# A nanobody at the charged surface of a helix-turn-helix protein

The starting design was a 122-residue nanobody, modelled with all three CDR loops against a bacterial HTH cro/C1-type domain-containing protein.

Target sequence: MYFRRISDLRVDHDLTQRKVADYLNMNLEVYRRYEKGLREIPVWALVKLAELYHTSTDYLLGRTDNPSPPRA

Starting nanobody: QVQLVESGGGSVQAGGSLRLSCAASGSSFPPRQMGWYRQAPGKQRELVAAIYSSGTTRYADFVKGRFTISRDNAKNTVYLQMNSLKPEDTAVYYCKAKGYEDEDGDYIYHYWGQGTQVTVSS

The nanobody's CDR1 and CDR2 lay along the target helix bearing R4, D8, V11 and D12, while CDR3 reached across to the target's D14, T16, R18 and R32. Numbering runs sequentially along each chain, without an antibody scheme.

All structures and effects described here were calculated, and none was measured in the laboratory. Each variant was compared with the baseline, the best design up to that point. Mutations always refer to the nanobody.

## CDR2 and CDR3 against the target's charges

The first mutation was T56→S, at a CDR2 threonine hydrogen-bonded to the target's R4. It came out about level in the prediction, and the baseline stood. Serine kept the bond and lay against R4, suggesting that the methyl group added little here.

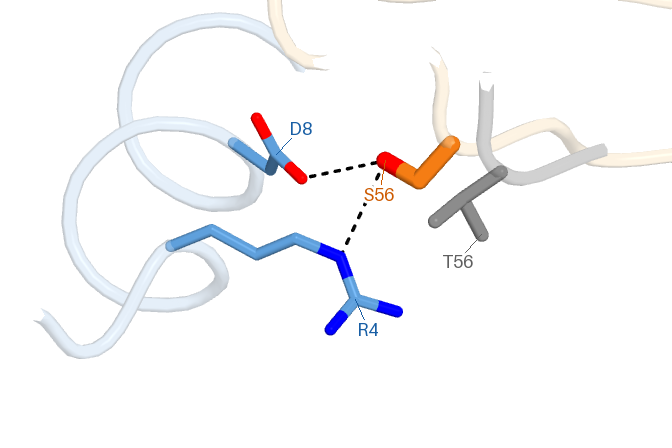
T56→S beside the target's R4 and D8, with the old side chain gray, the new one orange and target residues blue. Throughout, dashed lines are the polar contacts of just the one model drawn; some don't hold up in repeat predictions, and the text doesn't count them.

Next came G99→I and G105→D in CDR3, where G99 had grazed the target's V11 and G105 had bonded to R18, backbone to backbone. The pair came out ahead in the prediction and was kept. I99 found no lasting partner, but D105 formed a salt bridge with the target's R10, which the nanobody's E101 gave up. The nanobody's Y100 also bonded to R10, while S54 and T56 bonded to the target's D8, T56 leaving R4. This wider rearrangement may explain the gain.

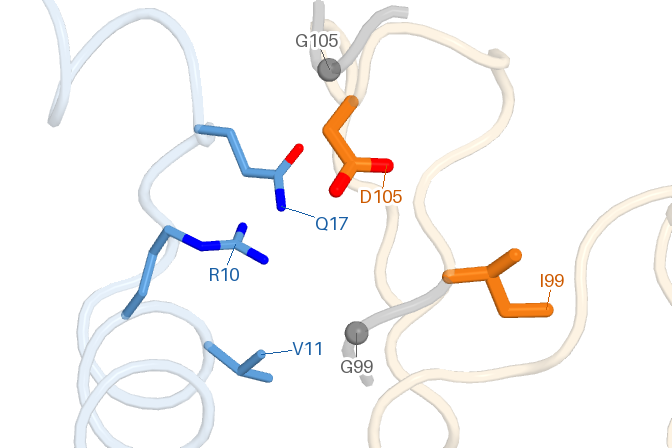
G105→D and G99→I with the target's R10, V11 and Q17.

Y52→V, S54→I and D105→T replaced residues bonded to the target's D12, D8 and R10, respectively. This variant fell behind in the prediction. It could not be placed reliably, perhaps because too many polar contacts went at once.

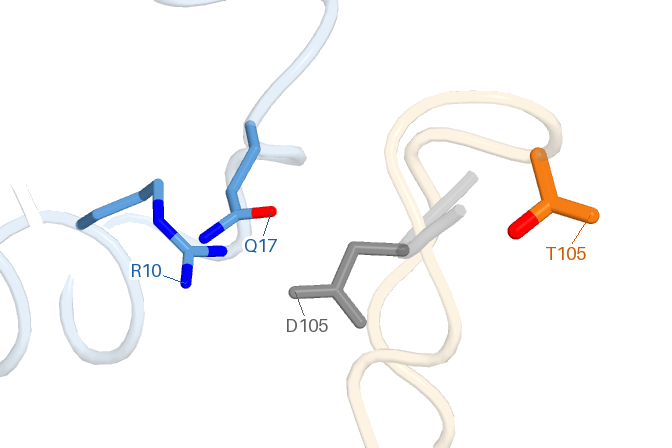
D105→T, overlaid on the earlier design's pose, with the target's R10 and Q17.

D104→F and H110→Y altered a CDR3 aspartate paired with the target's R32 and a histidine bonded to its D14. The prediction put them behind. Y110 preserved the bond, whereas F104 touched R32 without offering an opposite charge, the likelier cost.

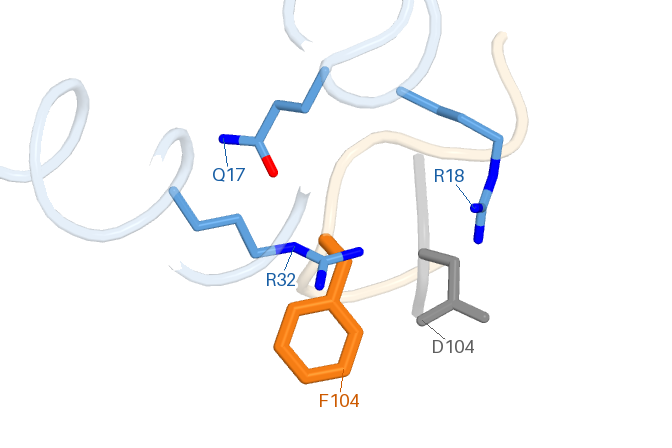
D104→F with the target's Q17, R18 and R32.

T56→S was then tried again, with the threonine now bonded to the target's D8. It came out ahead in the prediction and joined the baseline. Serine made the same bond, so the contacts do not explain the gain, but the same mutation evidently can fare differently as its surroundings change.

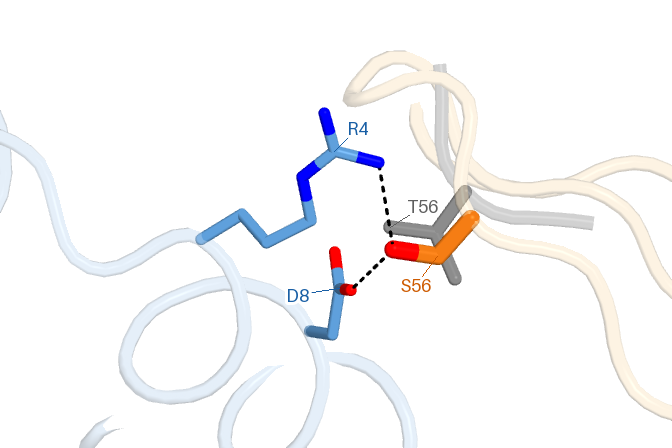
T56→S with the target's R4 and D8.

## Around the target's D8, V11 and D12

S56→P and R58→K changed that serine and a CDR2 arginine salt-bridged to the target's D12. Together they came out far behind in the prediction. Lysine kept the bridge, but proline, which cannot donate a hydrogen bond, rested against R4 and lost the link to D8, a plausible cause.

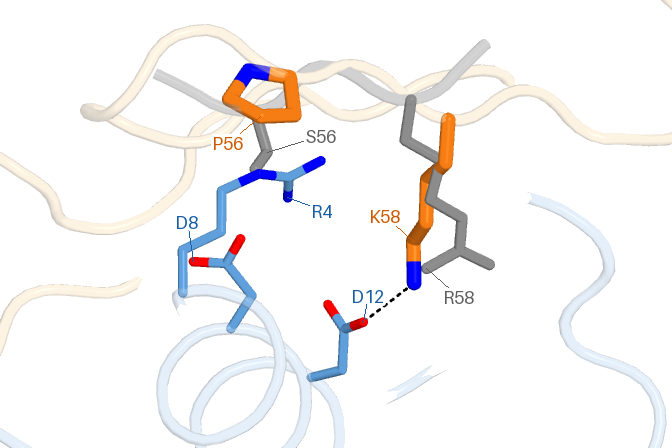
S56→P and R58→K with the target's R4, D8 and D12.

The following variant combined K98→R, Y100→F and D104→F. K98 had paired with the target's D14 and bonded to the backbone of V11 and D12, Y100 had bonded to R10 and the L15 backbone, and D104 had paired with R32. It landed far behind in the prediction, with no dependable binding geometry. The phenylalanines removed polar groups, and arginine may have fitted poorly in lysine's place.

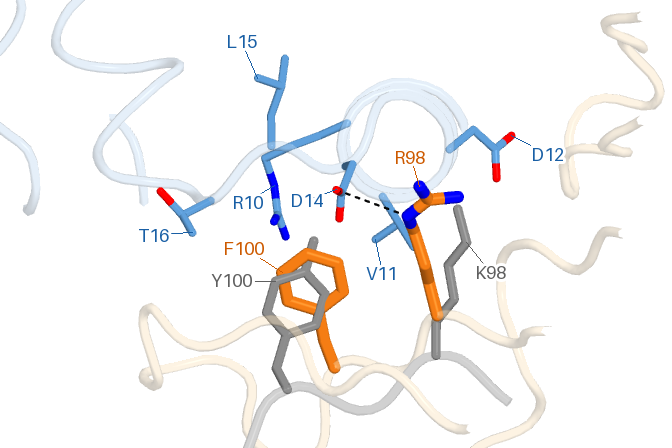
K98→R and Y100→F with the target's R10, V11, D12 and D14 to T16.

Y52→M and S54→A replaced a tyrosine lying across the target's D8 and D12, bonded to the latter, and a serine bonded to D8. In the prediction, this pair finished far behind. Methionine contacted D8 and V11, and alanine only brushed R4 and D8. Losing the hydroxyls probably left the aspartates short of partners.

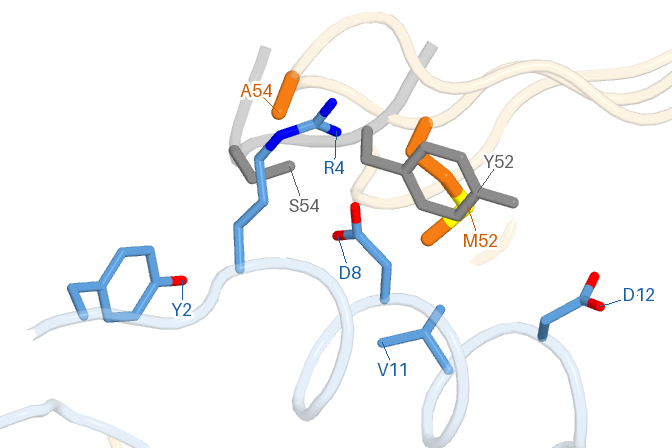
Y52→M and S54→A with the target's Y2, R4, D8, V11 and D12.

S56→Y and D104→N revisited the nanobody's links to the target's D8 and R32. The variant came out far behind in the prediction. Tyrosine leaned on D8 but bonded to the target's Y59 instead, and asparagine stayed against R32 without a salt bridge. Either loss could have mattered.

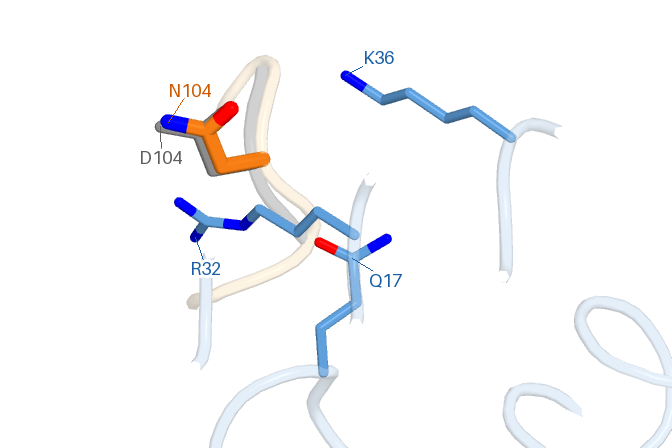
D104→N with the target's Q17, R32 and K36.

## CDR1 and its partners across the interface

Q33→Y replaced a CDR1 glutamine bonded to the target's D12, and Y107→E a CDR3 tyrosine with no regular contact. The prediction placed this variant ahead, making it the baseline. Y33 only skimmed the target's V11, and E107 its T16. These contacts leave the gain unexplained, though the glutamine's bond was dispensable here.

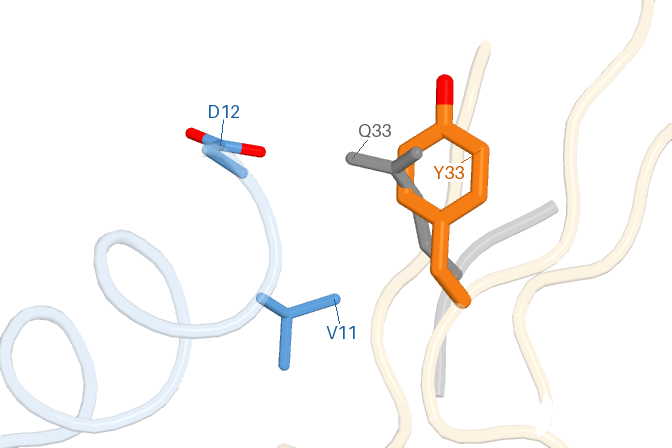
Q33→Y with the target's V11 and D12.

Y33→W and K98→Y enlarged that lightly engaged ring and replaced the lysine bonded to the target's D14 and V11 backbone. They came out far behind in the prediction, and the complex could not be modelled with confidence. Lost charge pairing and added bulk were both possible causes.

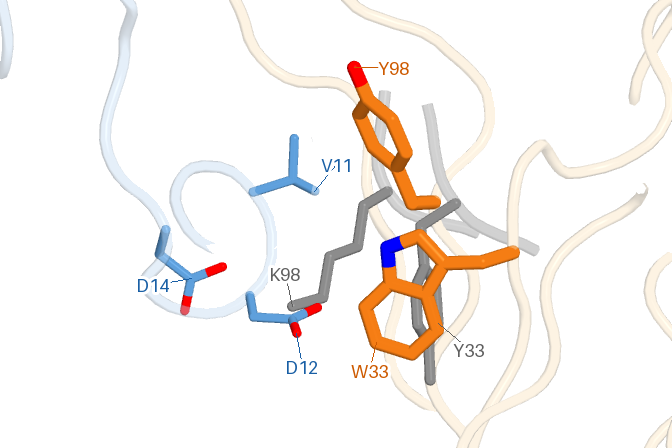
K98→Y and Y33→W with the target's V11, D12 and D14.

Y52→G and D105→L removed the ring over the target's D8 and D12 and the acid paired with its R10. This variant ended far behind in the prediction. No trustworthy placement emerged, plausibly because neither replacement could supply the old polar contacts.

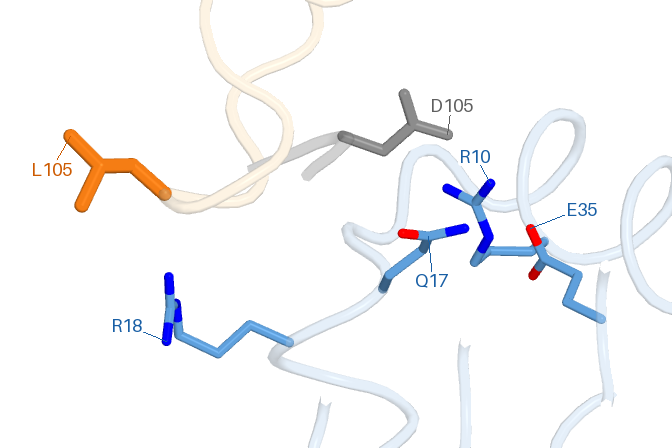
D105→L, overlaid on the earlier design's pose, with the target's R10, Q17, R18 and E35.

R32→K, S53→L and D102→G came next. The nanobody's R32 had rested on the target's V11, near the similarly positive R10, while the other two had no consistent contact. The trio came out ahead in the prediction and was carried forward. K32 kept V11 without that close approach of charges, and L53 and G102 remained unengaged. The nanobody's D104 gained a salt bridge to R18 and I108 settled against L15 and T16, although Y100 and D105 lost their bonds to R10. Reduced repulsion and a reseated CDR3 may both have helped.

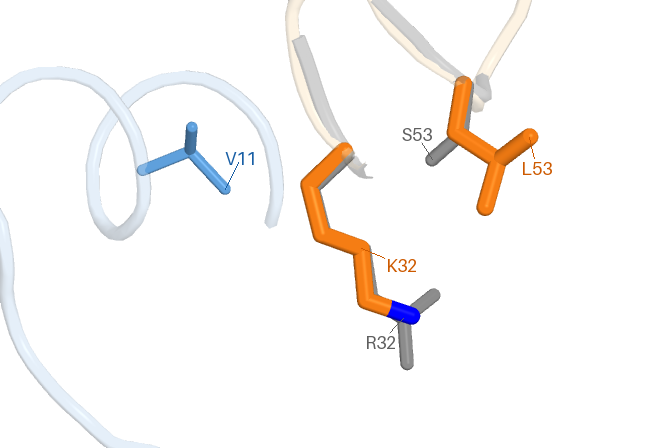
R32→K and S53→L with the target's V11.

K32→W, K98→I and H110→R changed the lysine on the target's V11 and the residues bonded to its D14. The prediction left them far behind, with the nanobody's position uncertain. Losing K98 was a suspect, since isoleucine cannot form its salt bridge.

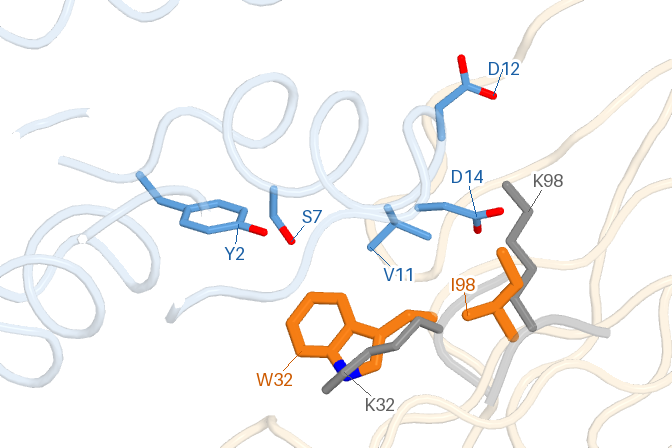
K32→W and K98→I with the target's Y2, S7, V11, D12 and D14.

## Position 56 and the far end of CDR3

S56→N and D104→G replaced the serine bonded to the target's D8 and the aspartate now bridging its R18 and R32. The variant came out behind in the prediction. Asparagine retained the D8 bond, while glycine made only a backbone bond to Q17, which points to the lost salt bridges.

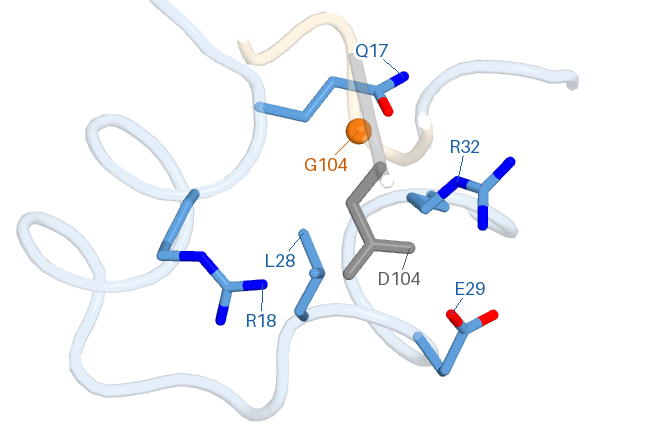
D104→G with the target's Q17, R18, L28, E29 and R32.

S56→W, Y100→K and D106→Q changed residues engaging, respectively, the target's D8, its V11 and L15, and its R18. They trailed far behind in the prediction. Tryptophan spread over the target's D8, L9 and Y59, lysine found no stable partner, and glutamine bonded to Q17 and the R18 backbone. Those contacts apparently could not replace the lost bonds, including the salt bridges from D104 and D106 to R18.

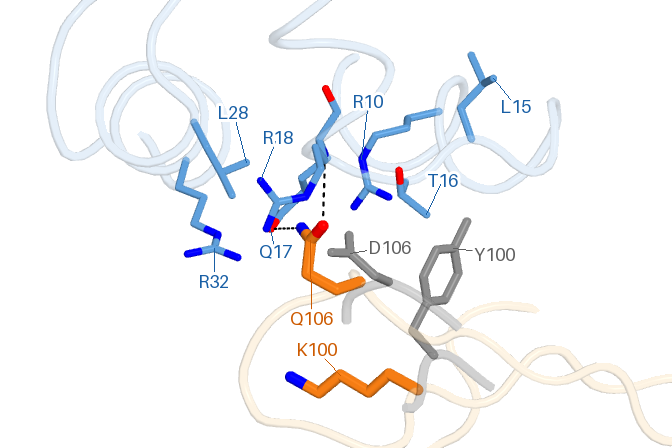
D106→Q and Y100→K with the target's R10, L15 to R18, L28 and R32.

## The assembled interface

The best design carried R32→K, Q33→Y, S53→L, T56→S, G99→I, D102→G, G105→D and Y107→E. It came out far ahead of the start in the prediction, with a confidently modelled interface.

Final nanobody: QVQLVESGGGSVQAGGSLRLSCAASGSSFPPKYMGWYRQAPGKQRELVAAIYLSGSTRYADFVKGRFTISRDNAKNTVYLQMNSLKPEDTAVYYCKAKIYEGEDDDEIYHYWGQGTQVTVSS

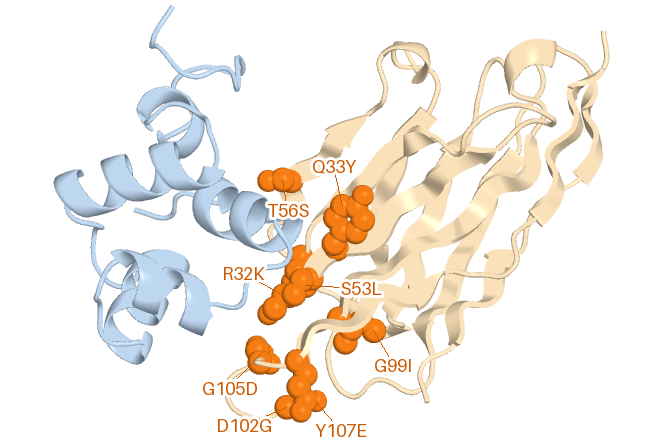
The final complex, with the target pale blue, the nanobody pale orange and side chains that differ from the start as orange spheres.

The predictions favor a binder that answers this target's charges. In CDR2, that means small hydroxyl side chains at 54 and 56 for the target's D8, and tyrosine at 52 with a positive residue at 58 for its D12. In CDR3, they favor lysine at 98 and a hydrogen-bonding residue at 110 for the target's D14, and aspartates at 104 and 106 for its R18, with 104 also reaching R32. The nanobody's K32, Y100 and I108 supply close contact along the target's V11 and D14 to T16.

They disfavor replacing the nanobody's Y52 or K98, neutralizing 104, and putting proline or a large ring at 56. Those mutations always came with others, so the evidence lies in the repeated pattern: trading a matched charge or hydroxyl for a nonpolar side chain tended to lower the predicted fit.